# Mutating a minibinder against a Streptomyces AMP-binding protein

The target is an AMP-binding protein from Streptomyces, possibly just one domain of it.

Target sequence: MERAPDTVAVVCEDQRWTYREVNERANQLARLLLQAGAGPERRIALALPRSAQTITAILAVLKTGAAYVPLDPDYPRERLAYLLRDSDPTALITTTDIAATLPTPNHTTPRVLLDHPDTTARLQTL

Starting minibinder: SPGEERIFRKRMLMRWKGDPIRIPPEAIMRRDEDGNRVAHVEVYDADSGELILEVIVIAYRDDDGELELEADRPNVPPAIIAWVMNILANN

Predicted complex (target, then binder):
């Protein structure tokens, strides 16, 4: 197993992506984000591992017309709290494990947990 | 189409390593000699205007007819790949 210690892990192994697979998932997620209020002039925060899920999530945000705000989970908690407050996002896309490491968001910011069965079930209907 | 080009010409707020970056949209998609779509993406620091990353992404058909994207280097921010895919979706 080879990691690039000076870089984020996603970039050592991934130089190729299948367009249809990513695009179809991104369309489903974009529709979910629109239901959550995404659109032009809105911001969606992302706190995800570096993976194909991250590309899919960013593409979904772009499809809604919103801007995305990346949150590196390795940042100090105070910096993450500042970024969340400053960006005032319409939604936060993350996973259950990463969410547990983040500062508590404003109680009005919905979380989209990509690994949660409820999210998976909703996406399949969209 | 002209409307889609104007949307792509807007500077999008993107972050790399937590800092804002700018990707100019107007210099991006060409076709190579085999007809593949080729994106040449340049990323600039939003404050200084300095070029901080340069990457080529090629979109080609594999043996099964699937459209594949391939970058010419490791460490490509996911946002760049997503942005290229977004352009492909709209063209």
């Amino acid at each position: 197993m080879e990691r690039a210690p000076d870089t984020v892990a996603v970039v050592c192994e991934d130089q190729r992506w299948t367009y249809r697979e990513v695009n179809e998932r991104a369309n489903q997620l974009a529709r979910l984000l629109l239901q959550a209020g995404a659109g032009p002039e809105r911001r969606i925060a992302l706190a995800l591992p570096r993976s194909a899920q991250t590309i899919t999530a960013i593409l979904a945000v772009l499809k809604t017309g919103a801007a995305y705000v990346p949150l590196d989970p390795d940042y100090p908690r105070e910096r993450l709290a500042y970024l969340l407050r400053d960006s005032d996002p319409t939604a936060l896309i993350t996973t259950t494990d990463i969410a547990a490491t983040l500062p508590t968001p404003n109680h009005t910011t919905p979380r989209v947990l990509l690994d949660h069965p409820d999210t998976t079930a909703r996406l399949q209907t969209l | 189409s002209p409307g889609e080009e104007r949307i792509f010409r807007k500077r999008m707020l993107m972050r790399w390593k937590g800092d804002p970056i700018r990707i100019p949209p107007e210099a991006i998609m060409r076709r190579d000699e085999d007809g593949n779509r080729v994106a040449h993406v340049e990323v600039y620091d939003a404050d200084s205007g300095e070029l901080i990353l340069e990457v080529i992404v090629i979109a080609y058909r594999d043996d099964d007819g699937e459209l594949e994207l391939e970058a010419d280097r490791p460490n490509v921010p996911p946002a760049i790949i997503a942005w290229v895919m977004n352009i492909l979706a709209n063209n």

All structures here are computed rather than measured, and each mutation's effect is inferred from how a prediction rates the interface.

## The binder's helix and strands

What do M14->W, E68->Y and M85->P do to the starting design, our current lead? On the strands, M14 grazes the target's Y68 and E68 hydrogen-bonds to its T18. Helix residue M85 rests against the target's W17, Y19, V22 and L59.

Result: The calculation strongly disfavors this mutant and finds no reliable binding mode. Proline may disrupt the helix while removing a well-packed side chain, though the other mutations could contribute.

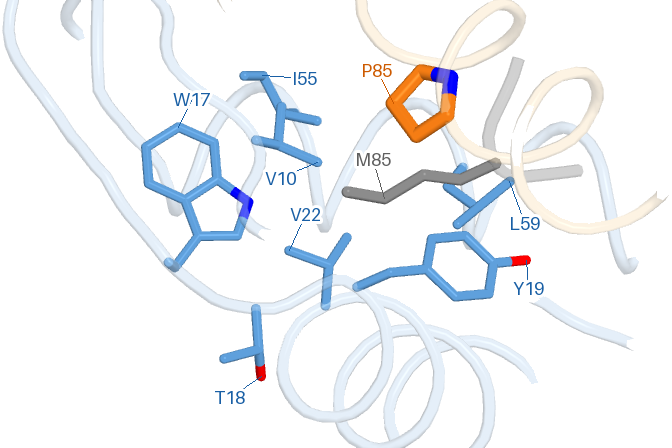
M85->P near the target's W17, Y19, V22 and L59, with the old side chain gray, the new one orange and target residues blue. Throughout, dashed lines are the polar contacts of just the one model drawn; the text follows the consensus of the predictions, so the two can differ.

How about L13->I, R15->F and P74->N? Strand residue L13 has no lasting contact, its neighbor R15 touches the target's P70, and loop residue P74 meets the target's Q15.

Result: This mutant is heavily disfavored. F15 covers the target's Y68, V69 and P70, but the binder shifts and M85 leaves the target's W17. The new packing may not repay that loss.

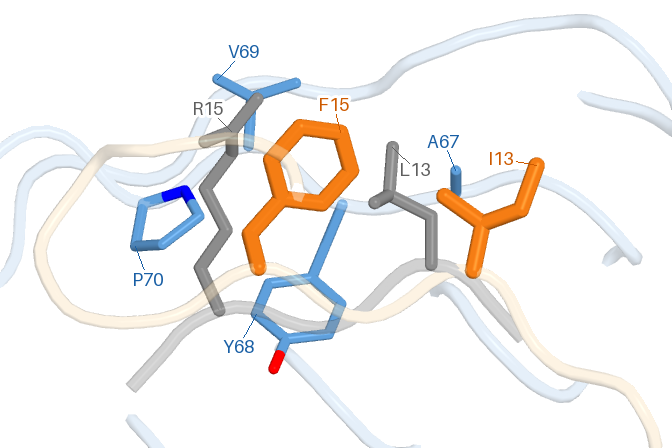
R15->F and L13->I beside the target's A67, Y68, V69 and P70.

What follows from E66->R and A82->L? Strand residue E66 forms a salt bridge with the target's R20, and helix residue A82 sits against its I58 and L59.

Result: The pair is strongly disfavored, with no dependable pose. Arginine could repel R20, and leucine may be too large for alanine's space.

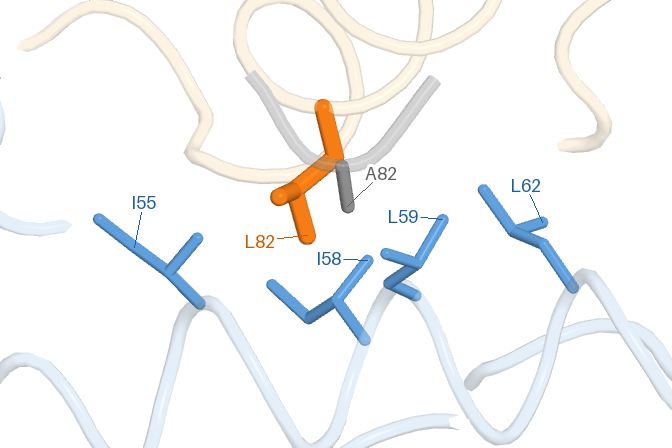
A82->L among the target's I55, I58, L59 and L62.

What happens with M12->Q, L67->F and I81->T? M12 makes no regular contact. Strand residue L67 packs against the target's Y19 and pairs with its backbone, while helix residue I81 touches the target's W17 and I55.

Result: Again the calculation strongly disfavors the mutant and cannot place it confidently. One possible cause is that the smaller, polar threonine suits this oily patch poorly.

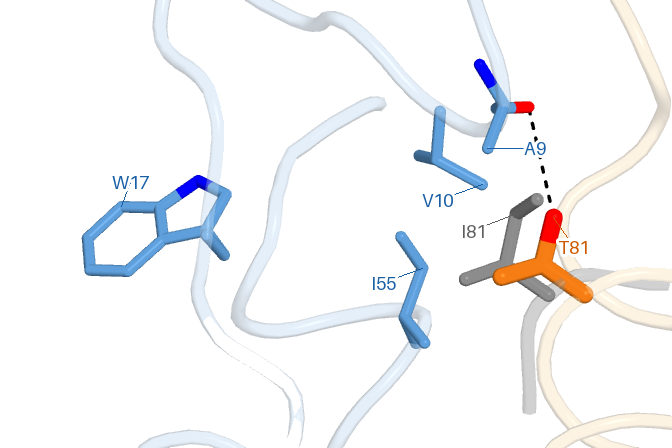
I81->T near the target's W17 and I55.

And the conservative pair A71->V and M85->L? Strand residue A71 hydrogen-bonds to the target's Q15 backbone and shares the target's W17 with M85.

Result: These are also disfavored by a wide margin, leaving no trustworthy pose. Both add branching near W17, so shape may matter here as well as hydrophobicity.

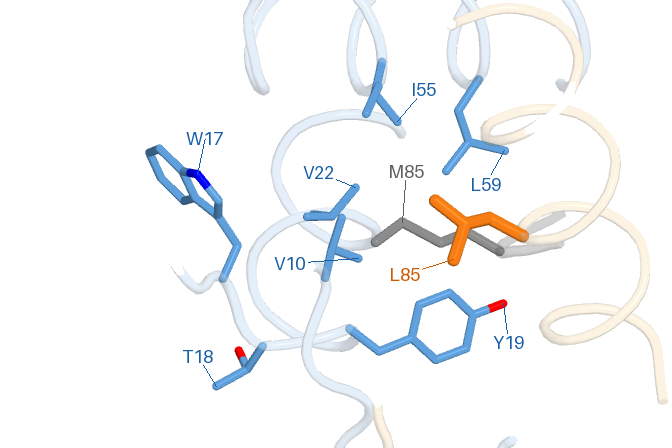
M85->L facing the target's W17, Y19, V22 and L59.

## The helix end and the flanking contacts

What comes of R15->D and N86->F? R15 lies on the target's P70, and N86, late in the helix, meets the target's L59 and L62.

Result: The calculation favors this mutant, which becomes the current lead. F86 keeps both leucines and reaches the target's K63, while D15 makes no consistent contact. An aromatic ring plausibly suits those leucines better than an amide, but neither mutation is tested alone.

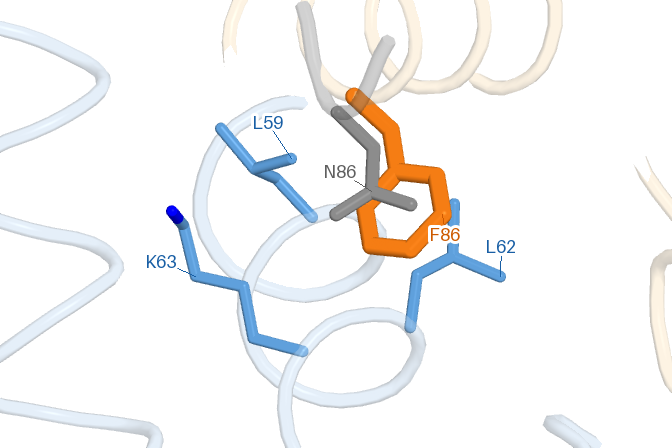
N86->F against the target's L59, L62 and K63.

Where do D64->N, D72->V and L88->Y take the design? In the loops, D64 is free of the target and D72 brushes its Q15. Helix residue L88 packs against the target's Y19.

Result: They are sharply disfavored. The binder moves, none of the new residues holds a contact, and P74 leaves the target's Q15. Losing the packing on Y19 may be part of the cost.

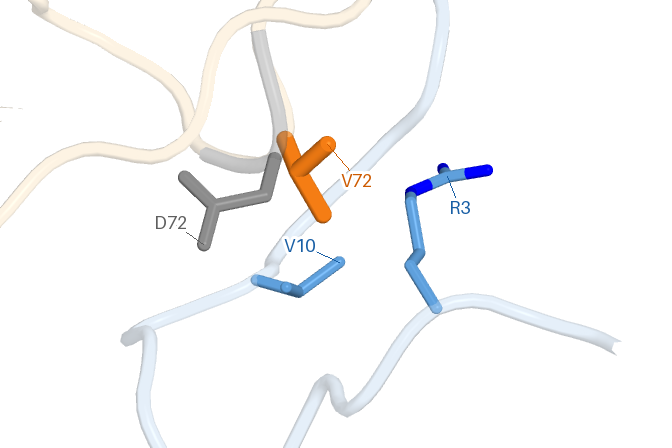
D72->V near the target's R3 and V10, with the old binder overlaid on the new pose.

## The strand along the target's Q15 to R20

What do E42->K and E68->L change? E42 has no lasting contact, while E68 lies on the target's T18 and hydrogen-bonds to it.

Result: This mutant is favored, and both mutations join the current lead. L68 still covers T18, perhaps suiting its methyl group. The binder shifts, bringing L13 and D15 onto the target's V69 and P70 but losing backbone bonds to its Q15 and W17. The contacts do not clearly explain the gain.

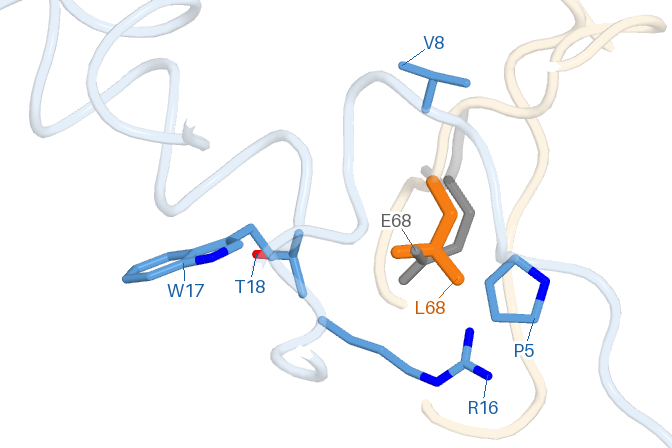
E68->L beside the target's R16, W17 and T18.

How do I7->T and L67->M fare? Strand residue I7 makes no regular contact, and L67 holds the target's Y19 through backbone and side chain.

Result: The calculation disfavors them. M67 keeps both interactions, but the pose changes and D15 loses the target's P70 and Y75, which may account for the drop.

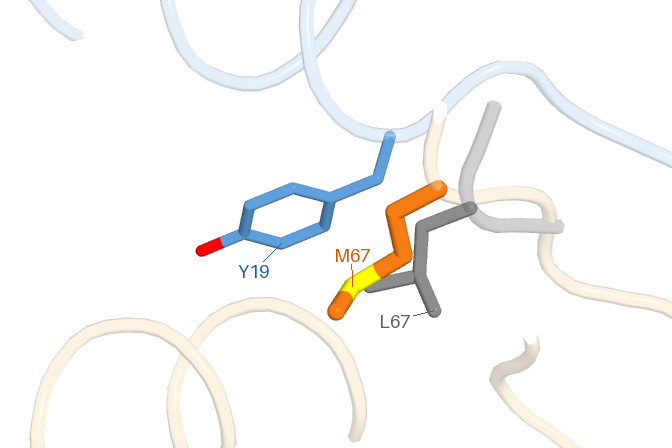
L67->M at the target's Y19.

What about D63->L, E70->M and P78->K? Loop residue D63 is clear of the target. In the current lead, strand residue E70 touches the target's A4, and helix residue P78 its T54.

Result: The trio is strongly disfavored. M70 meets the target's V8 and R16, and K78 its T54 and I55, while the binder's P20 slips off the target's P70. A charge beside I55 may fit poorly, and methionine cannot form a salt bridge with R16.

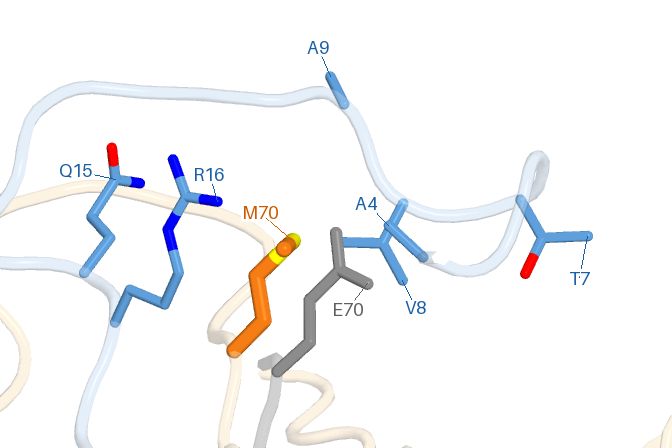
E70->M near the target's A4, V8 and R16.

What is the effect of Y60->F, L67->E and F86->H? Strand residue Y60 now lacks a stable contact, L67 lies on the target's Y19, and F86 covers its L59, L62 and K63.

Result: This mutant is disfavored. E67 and H86 keep the same partners but are more polar, which may weaken the predicted packing. The shifted binder also brings its R61 near the target's like-charged R20.

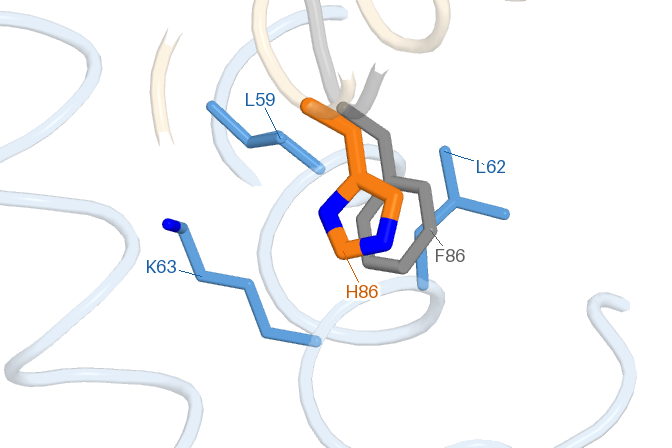
F86->H against the target's L59, L62 and K63.

What if L67->M comes with D19->E? L67 packs on the target's Y19, and strand residue D19 forms a salt bridge with its R79.

Result: The calculation disfavors this pairing too. Both interactions survive, but L13 and D15 leave the target's V69 and P70. Methionine at 67 has now lost twice, hinting that leucine fits better, though it is never tested alone.

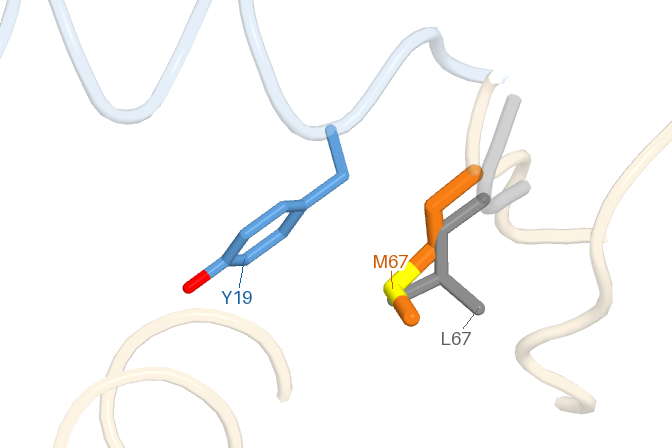
L67->M next to the target's Y19.

How does the design take D47->K and L68->R? Loop residue D47 has no regular partner, and L68 rests on the target's T18.

Result: The mutant is heavily disfavored. R68 only skims the target's R16, W17 and T18 as the binder moves. Lost packing and repulsion from R16 are both plausible causes.

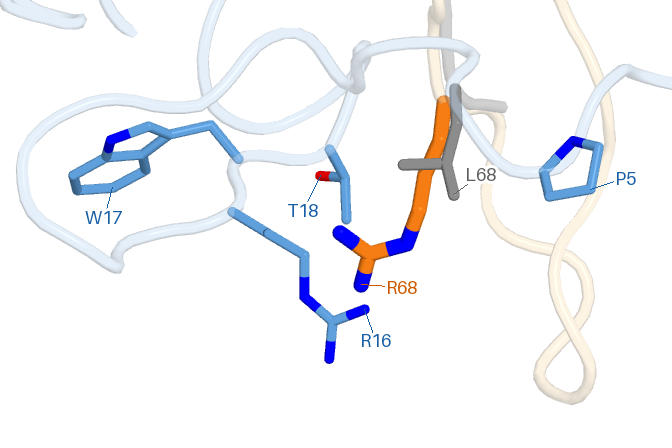
L68->R near the target's R16, W17 and T18.

## The loops and the surfaces around the target's W17 and P70

What happens with D19->E, D64->G and N75->G? D19 pairs with the target's R79. In the loops, D64 has no lasting contact and N75 grazes the target's V8.

Result: Favored by the calculation, this mutant becomes the current lead. E19 gives up the salt bridge and only brushes the target's Y75. However, L69 and A71 regain backbone bonds to the target's W17 and Q15, and E70 bridges to its R16. The glycines may let the strand between them settle, though some losing mutants also restore these bonds.

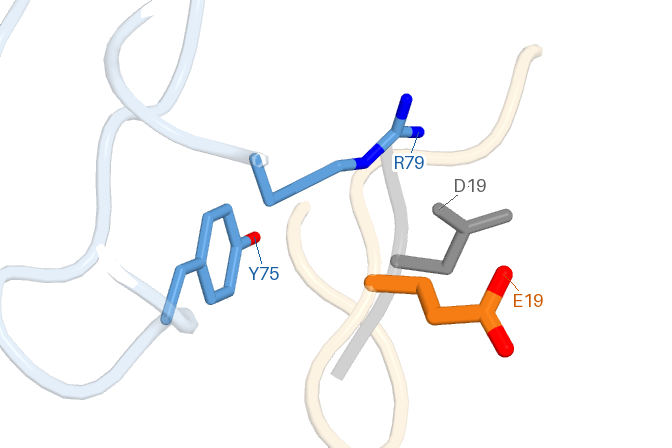
D19->E beside the target's Y75 and R79.

What do K10->M and L69->W bring? Loop residue K10 touches the target's L62, while L69 pairs with its W17 backbone and packs against its Y19.

Result: The calculation strongly disfavors them. W69 touches the target's V10 and Y19 but loses the backbone bond, and L13 leaves the target's V69 and P70. Tryptophan's bulk may push the strand away.

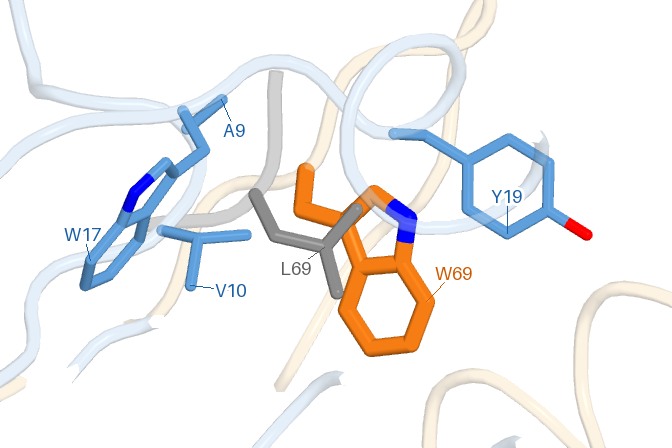
L69->W among the target's V10, W17 and Y19.

And P20->M with I81->L? Strand residue P20 nestles against the target's P70, Y75 and L83, and I81 against its W17 and I55.

Result: This mutant is disfavored by a large margin. M20 keeps only P70, L81 keeps only I55, and L69 loses its backbone bond to the target's W17. The original shapes probably fit these surfaces more closely.

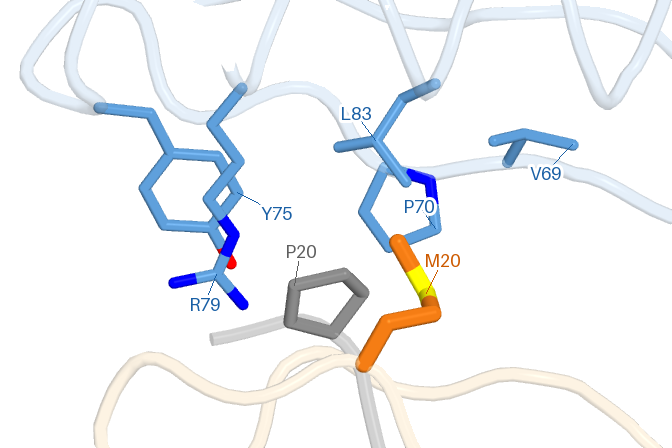
P20->M near the target's P70, Y75 and L83.

## What the target wants

The best design, strongly favored over the start and with a confidently predicted interface, carries R15->D, D19->E, E42->K, D64->G, E68->L, N75->G and N86->F.

Final sequence: SPGEERIFRKRMLMDWKGEPIRIPPEAIMRRDEDGNRVAHVKVYDADSGELILEVIVIAYRDDGGELLLEADRPGVPPAIIAWVMFILANN

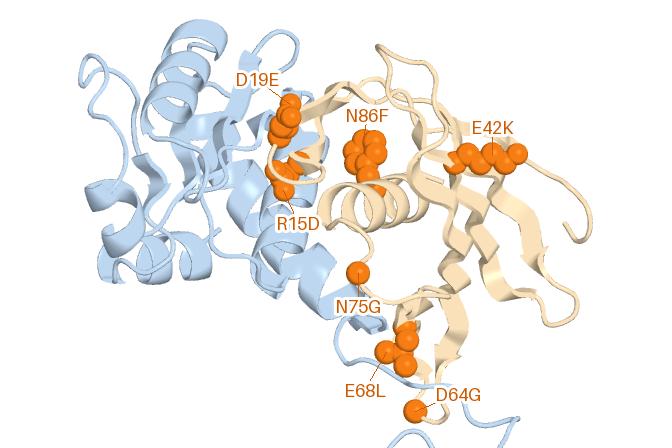
The final complex, with the target pale blue, the binder pale orange and side chains that differ from the start as orange spheres.

The predictions favor a binder strand whose L67, L69 and A71 pair with the backbone of the target's Y19, W17 and Q15. Leucine at 68 covers the target's T18, and acidic E66 and E70 meet its R20 and R16.

They also favor a closely fitting, nonpolar helix face. The binder's P78, I81, A82, M85 and L88 cover the target's W17, Y19, I55, I58 and L59, while aromatic F86 lies across its L59, L62 and K63. Alongside, the binder's L13, D15 and P20 gather around the target's P70.

Mutations always came in groups, so the warnings are inferences. The predictions argue against positive charge at binder positions 66 and 68, extra bulk at 69, 71 and 82, polar residues at 67, 81 and 86, and proline at 85. Even mild hydrophobic swaps at 67, 81 and 85 appear only in disfavored mutants.